A phenylalanine on a loop of a Bacteroidales polyketide cyclase is the only aromatic residue in the site considered here. Around it lie prolines, aliphatic side chains, a methionine and a few small polar residues. The binder is a nanobody, and its structures and changes in binding all come from computational prediction, not from measurement.

Target sequence: MTSFESKTVRIAHSSERVFELLSDLSNLERFKGALNAPGNEKLKITGYNKDSLSIEVSPIGSITFRIIDREPNKTIKFEAENSPLPLNLWIQLVSTGENETASRITVKAELNPFIKPMVSKPLQEGVDKMADMLVILPYE

Starting nanobody: QVQLVETGGGLVQPGGSLRLSCTASGFTFSNWFMTWYRQAPGKQRELVAVILIDGETTNYTDSVRGRFTISRDNTKNMVYLQMNSLKPEDTAVYYCNVYRSSSWGQGTQVTVSS

Predicted structure:
Amino acid sequence: MTSFESKTVRIAHSSERVFELLSDLSNLERFKGALNAPGNEKLKITGYNKDSLSIEVSPIGSITFRIIDREPNKTIKFEAENSPLPLNLWIQLVSTGENETASRITVKAELNPFIKPMVSKPLQEGVDKMADMLVILPYE
Amino acid sequence: QVQLVETGGGLVQPGGSLRLSCTASGFTFSNWFMTWYRQAPGKQRELVAVILIDGETTNYTDSVRGRFTISRDNTKNMVYLQMNSLKPEDTAVYYCNVYRSSSWGQGTQVTVSS
Repeated sequence: MTSFESKTVRIAHSSERVFELLSDLSNLERFKGALNAPGNEKLKITGYNKDSLSIEVSPIGSITFRIIDREPNKTIKFEAENSPLPLNLWIQLVSTGENETASRITVKAELNPFIKPMVSKPLQEGVDKMADMLVILPYE
Repeated sequence: QVQLVETGGGLVQPGGSLRLSCTASGFTFSNWFMTWYRQAPGKQRELVAVILIDGETTNYTDSVRGRFTISRDNTKNMVYLQMNSLKPEDTAVYYCNVYRSSSWGQGTQVTVSS
């Protein structure tokens, strides 16, 4: 089992607001225009609904992450569907102030030795990019 | 159901070349990593090459690196193995497969004899 952890990001909103938005991914509709902005070409969000997020990550392909566990104000756990790789993803939240949350994204995958060097850099870059996107979401 | 048909094997002298082809059906080919394996008599099946969906990201077992090239055509659902500078040690039945699949075709025999 190989683990990829993002950088830690700081979100200028309470963990309750962050959790509330991320627990229903249909909320990304309010951010639809920015999801397709220039500079986001490597990790493209292609779909979402209440319980799922679909992305394209070159050279891995299309991955749909479905929420399989919600730990209030702390963790949202995802499992990959229709992915060439068996992946789980966690968004972890830690309250660091009244209106401040620290967050990290972790992806775990079972990778054999031939695949690991081919996908490790894209997976690491993907989790870091996803963490950056957490900062700019509309938590209002 | 996954179906895989390997062709292009044959008898060749050391130093020769062969190109293997694999026709795949029963799944969305372009969404999956493709592989070549081989099995020599009395040995376990071993991974030879892997290609990701972009058709450019590849890896090889050390014994074939620099001599074999994996490629794919997502419009035709084909995967290929170009084998150059063949050695007697490359003698085996060659199989293509989908990464993480347990379904196998019949394979194609490659014999390199001096």

Numbering runs sequentially along each chain and follows no antibody scheme. At the outset, the binder's CDR1 meets target I60, S83 to L85, I115 and V119. CDR2 reaches from target P59 to F114 and M118, framework L47 rests against target F114, and CDR3 contacts target S83, P86, N112 and I115. Each design is made from the current lead, initially the starting nanobody, and compared with it.

## Design 1: R100Y

If the binder takes on R100Y in CDR3, its engagement with the target will likely be severely impaired. Arginine hydrogen-bonds to the backbone of target S83 and lies against P86. Tyrosine keeps the P86 contact but bonds to target E110 instead. A rigid ring may suit this loop less well than a flexible, charged chain.

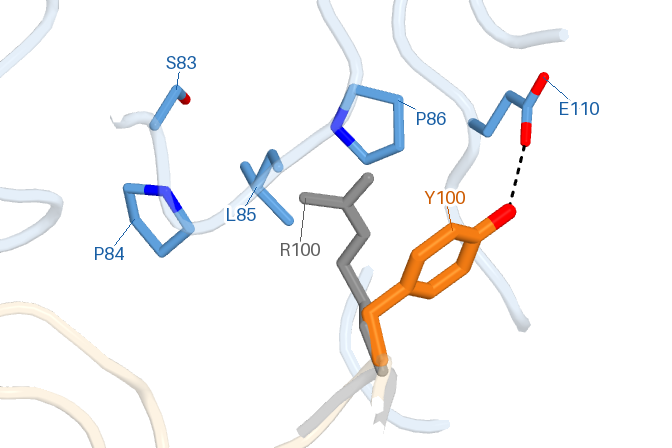
R100Y beside target S83 to P86 and E110, with the old side chain gray, the new one orange and target residues blue. In every panel, a dashed line is a polar contact in that particular model; the text follows the consensus of the predictions, so the two can differ.

## Design 2: S102N

When introduced into CDR3, S102N has essentially no predicted effect on binding. Neither serine nor asparagine keeps up a contact with the target, which fits a neutral exchange. The mutation is not carried forward.

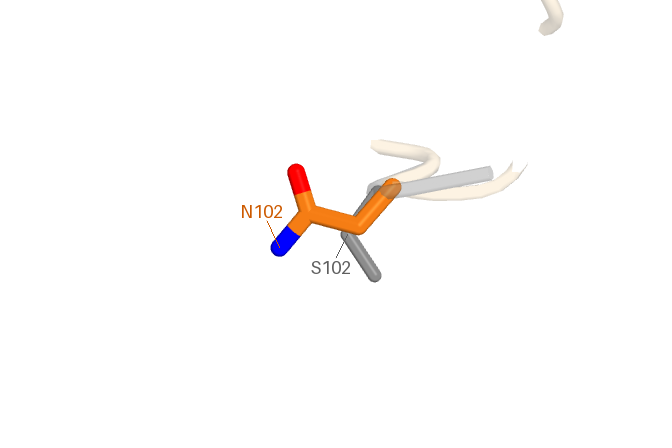
S102N, with no target residue near enough to be drawn.

## Design 3: L52K

The binder with L52K in CDR2 is predicted to fall far short of the current lead. Leucine sits against target P59 and M118, whereas the lysine variant cannot be placed reliably on the target. The cost of burying a charge between nonpolar side chains is a plausible cause.

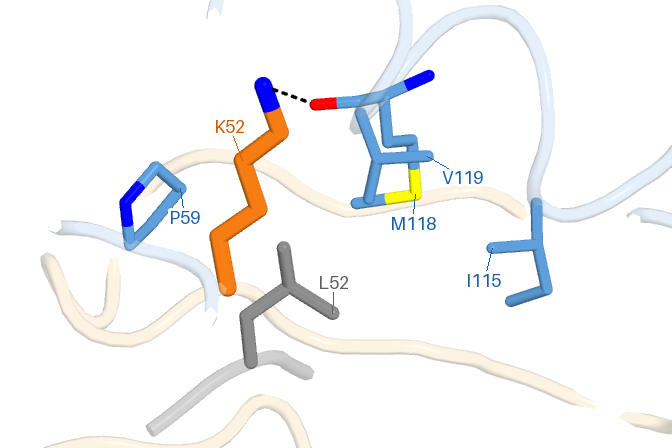
L52K with target P59, I115, M118 and V119.

## Design 4: F33V

If CDR1 takes on F33V, binding will likely be much weaker. Phenylalanine contacts a hydrophobic cluster made of target I60, P84, L85, I115 and V119. With valine, no dependable arrangement of the complex emerges, perhaps because so short a side chain cannot bridge these separate stretches of the target.

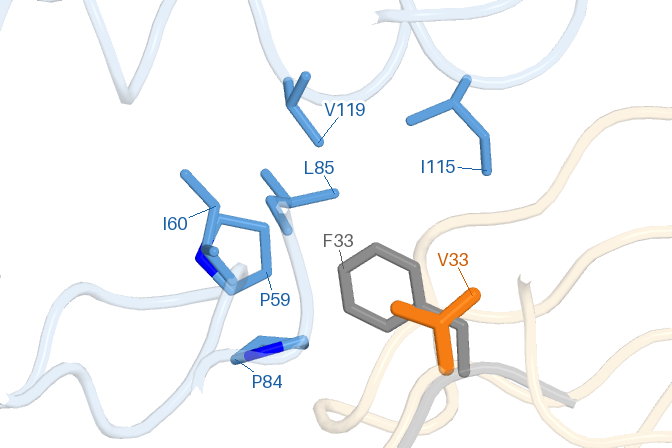
F33V among target I60, P84, L85, I115 and V119.

## Design 5: N31V

Introduced into CDR1, N31V leaves predicted binding about the same. Both side chains only graze target P84, so the added hydrophobic surface seems to find little use. Binder F33 loses its contact with target V119 at no evident cost, and the starting nanobody remains the current lead.

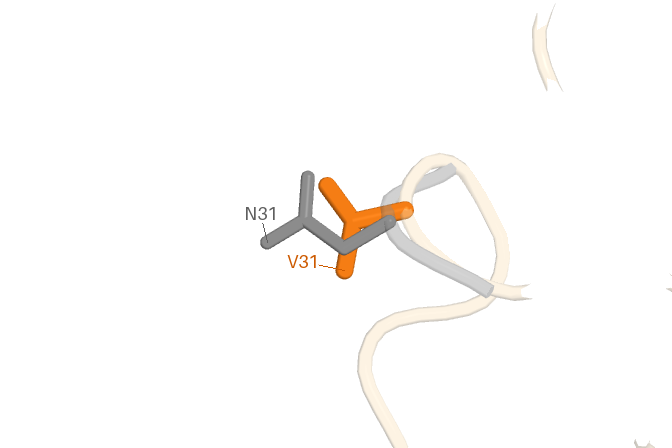
N31V, with no target residue within drawing range.

## Design 6: W32Y, T58F and Y99H

The binder with W32Y, T58F and Y99H, one in each CDR, is expected to underperform the current lead. Y32 gives up tryptophan's contacts with target S83 and P84. H99 still touches target I115 but loses the hydrogen bond to N112, and position 58 only brushes target M118 with either side chain. Either loss could matter, but the mutations cannot be judged separately.

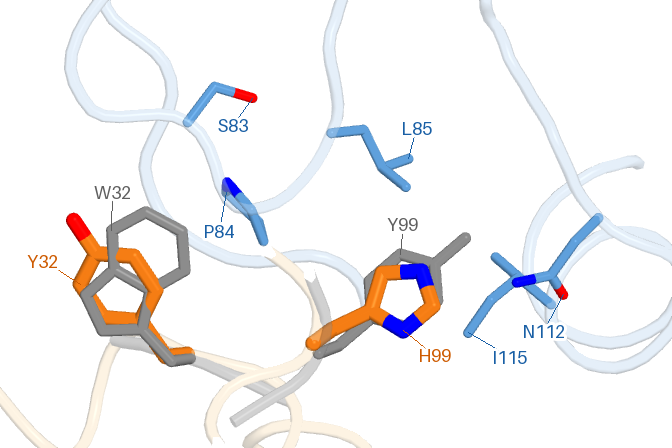
Y99H and W32Y with target S83, P84, L85, N112 and I115.

## Design 7: I53T

If the binder takes on I53T in CDR2, its engagement will likely be enhanced. Isoleucine simply leans on target I60 and G61. Threonine stays against I60 and hydrogen-bonds to the backbone of target P59 and I60, while binder N31 gains contact with target S62. A smaller branched residue may allow a closer approach to this exposed main chain. This design becomes the current lead.

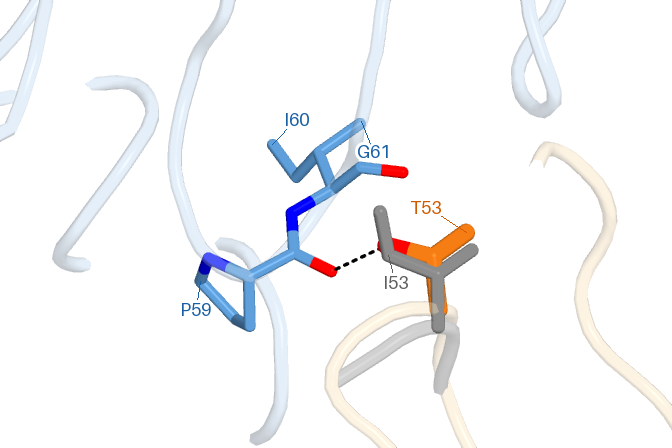
I53T beside target P59, I60 and G61.

## Design 8: L52M, T53I and Y99V

When introduced together, L52M and T53I in CDR2 and Y99V in CDR3 sharply impair predicted binding. M52 adds a contact with target I60, but restoring I53 removes threonine's hydrogen bonds, and V99 loses target N112 and scarcely reaches I115. Binder N31 also lets go of target S62 and N82. New contacts between binder R100 and target S83 to L85 apparently do not compensate.

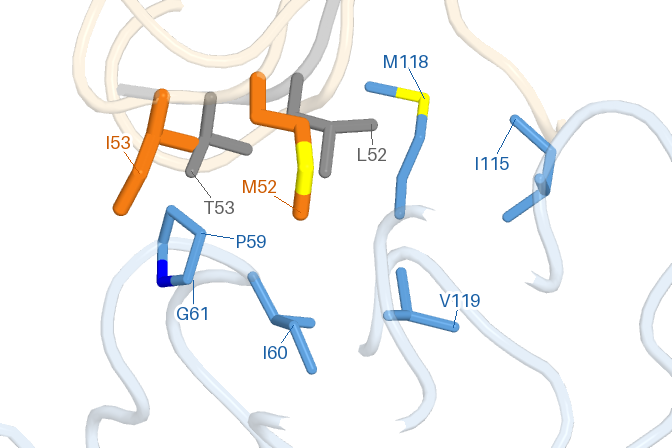
L52M and T53I with target P59 to G61, I115, M118 and V119.

## Design 9: F33Y, T53S and T57I

The binder with F33Y in CDR1 and T53S and T57I in CDR2 is predicted to trail the current lead by a wide margin. Y33 gains a hydrogen bond to the backbone of target I60 but loses V119. S53 lacks threonine's bonds despite its hydroxyl, and binder D54 parts from target P59. I57 preserves the contacts with target P59 and M118. No single mutation can be blamed.

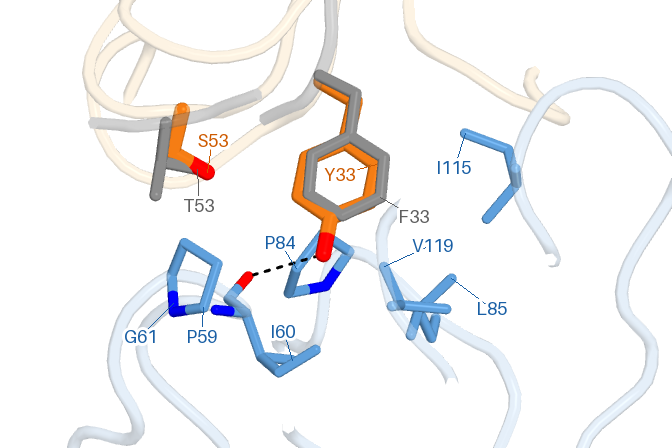
F33Y and T53S with target P59 to G61, P84, L85, I115 and V119.

## Design 10: V50Y

If CDR2 takes on V50Y, engagement will likely be impaired. Tyrosine retains valine's contacts with target F114, I115 and M118 and adds a hydrogen bond to N112, but binder Y99 no longer nestles against that asparagine. The larger ring may crowd its neighbour, costing more than the new bond returns.

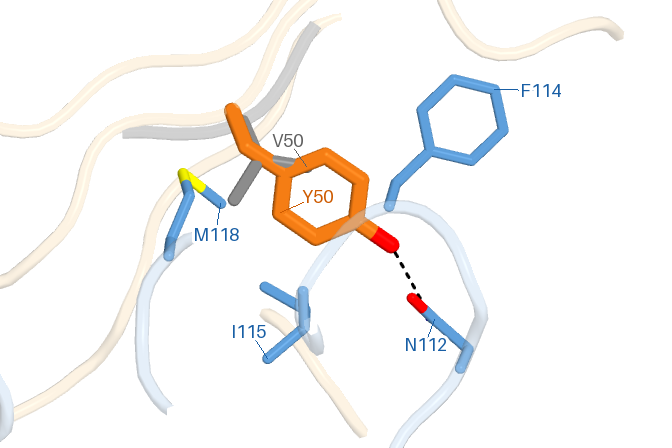
V50Y with target N112, F114, I115 and M118.

## Design 11: F33W

When introduced into CDR1, F33W improves predicted binding. Tryptophan keeps the whole cluster of target I60, P84, L85, I115 and V119 and adds a hydrogen bond to the I60 backbone. Indole offers both a broad nonpolar face and an NH donor, which seems to suit a hydrophobic patch edged by main chain. Although binder Y99 loses contact with target N112, W33 joins T53 in the current lead.

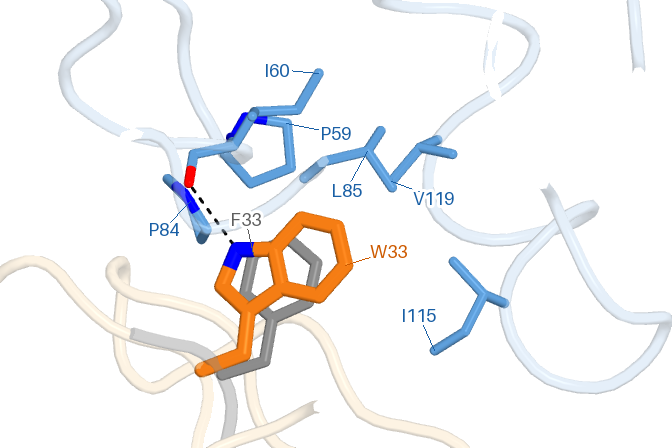
F33W among target I60, P84, L85, I115 and V119.

## Design 12: W33V, Y99L and R100I

The binder with W33V in CDR1 and Y99L and R100I in CDR3 is expected to underperform the current lead badly. The mutations replace the indole in the hydrophobic cluster and the side chains touching target I115 and P86. The resulting complex is too uncertain for new contacts to be read. Valine at 33 alone has a similar effect in design 4, so it may be enough here.

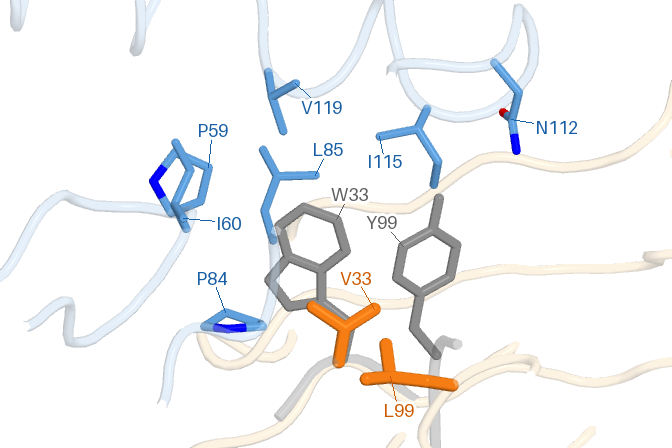
W33V and Y99L, laid onto the earlier design's pose, with target I60, P84, L85, N112, I115 and V119.

## Design 13: N31K, T53V and S102N

If the binder takes on N31K, T53V and S102N, one in each CDR, its engagement will likely be strengthened. K31 rests against target N82, where asparagine bonds to the backbone of target S62. V53 stays against target G61 and bonds to P59 from backbone to backbone, which needs no hydroxyl. Position 102 still has no lasting target contact. The gain cannot be assigned to one mutation, and all three pass into the current lead.

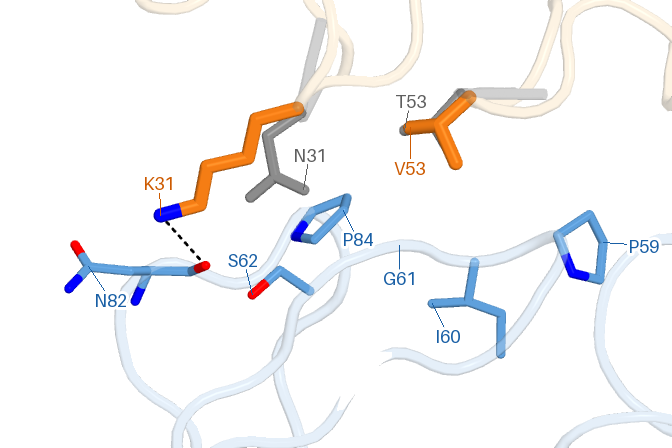
T53V and N31K with target P59 to S62, N82 and P84.

## Design 14: L52F, N59S and Y99Q

Introduced together, L52F and N59S in CDR2 and Y99Q in CDR3 greatly weaken modelled binding. F52 extends to target I115 and V119. S59 keeps the bond to the backbone of target F114 but loses M118, and Q99 trades target N112 and I115 for a bond to the P84 backbone. Meanwhile binder V50 loses target I115 and M118, and binder V53 its bond to target P59, suggesting that CDR2 is displaced.

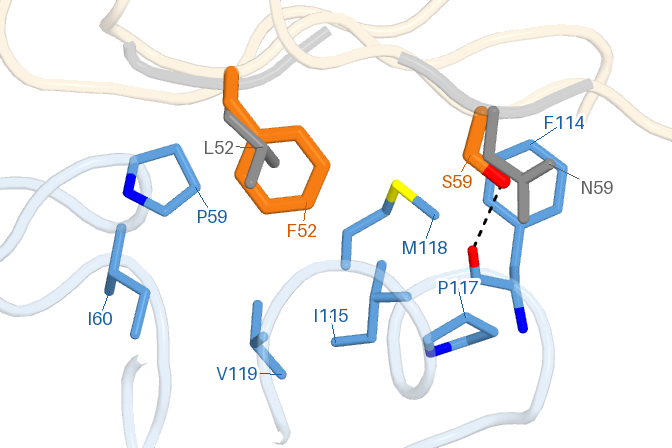
L52F and N59S with target P59, F114, I115, M118 and V119.

## Design 15: Y99P

The binder with Y99P in CDR3 is predicted to fall far behind the current lead. Proline touches target P84 in place of tyrosine's bond to N112 and contact with I115. Binder W33 also loses its bond to target I60, and binder T57 its contact with target P59. The shorter, more constrained residue may shift the interface, and gains elsewhere, including a salt bridge from binder K31 to target E56, do not offset this.

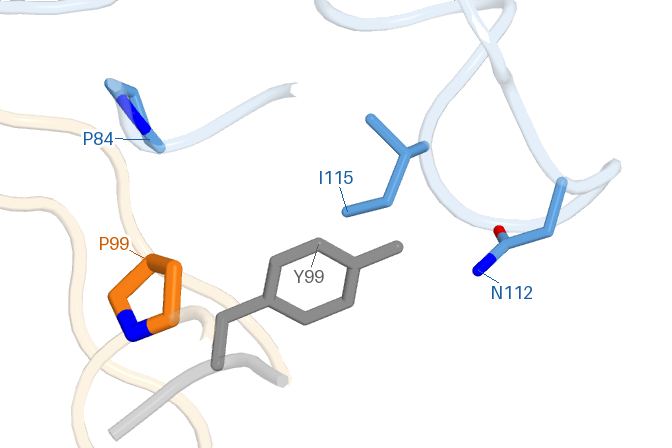
Y99P with target P84, N112 and I115.

## Design 16: R100F

If CDR3 takes on R100F, engagement will likely be reduced. Phenylalanine spreads over target P84, L85 and P86, where arginine touches only P86, but binder V53 loses its backbone bond to target P59. As with tyrosine, a ring seems unsuited to this position, although the local contacts do not show why.

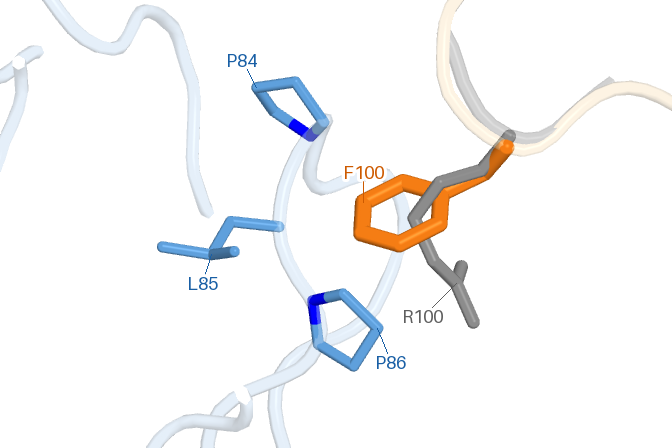
R100F beside target P84, L85 and P86.

## Design 17: T57Y

When introduced into CDR2, T57Y strongly impairs predicted binding. Both residues lie against target P59 and M118, and binder V53 even gains contact with target I60. The contacts leave this large loss unexplained, though the ring's bulk may contribute.

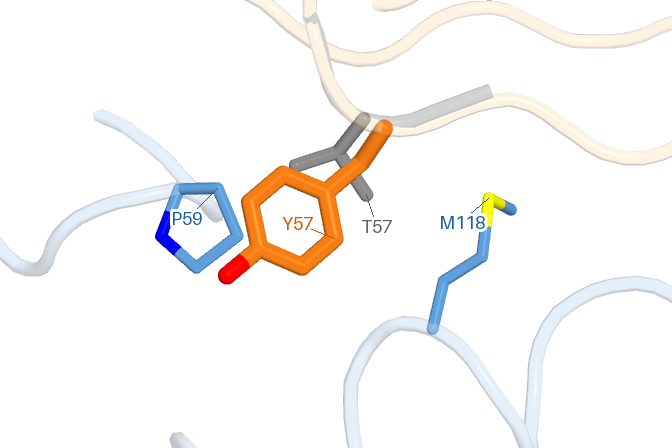
T57Y beside target P59 and M118.

## What the target asks of a binder

Design 13 is the best overall. It carries N31K, F33W, I53V and S102N and is predicted to bind far better than the starting nanobody, with a confidently modelled interface.

Final nanobody: QVQLVETGGGLVQPGGSLRLSCTASGFTFSKWWMTWYRQAPGKQRELVAVILVDGETTNYTDSVRGRFTISRDNTKNMVYLQMNSLKPEDTAVYYCNVYRSNSWGQGTQVTVSS

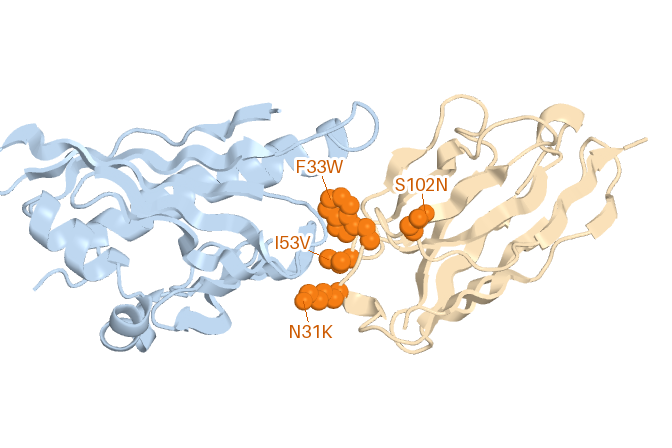
The whole final complex, with the target pale blue, the binder pale orange and side chains that differ from the start as orange spheres.

The predictions favor a large aromatic residue at binder position 33, preferably tryptophan, which covers the hydrophobic cluster and bonds to the backbone of target I60. At 53 they favor a small branched residue, threonine or valine, with a hydrogen bond to the backbone of target P59. Binder V50, L52 and T57 supply modestly sized side chains around target M118, while binder L47 and N59 hold target F114. Binder K31 and W32 line the target loop at N82, Y99 reaches target N112 and I115, and R100 lies along target P86.

The predictions disfavor valine at binder position 33, lysine at 52, proline at 99, tyrosine at 50 or 57, and tyrosine or phenylalanine at 100. Every design that replaces Y99 fares worse, although only proline is tried alone. Extra bulk or a new hydrogen bond is not enough in itself: the favored binder covers the nonpolar centre of the site and pairs with the exposed backbone at its edges.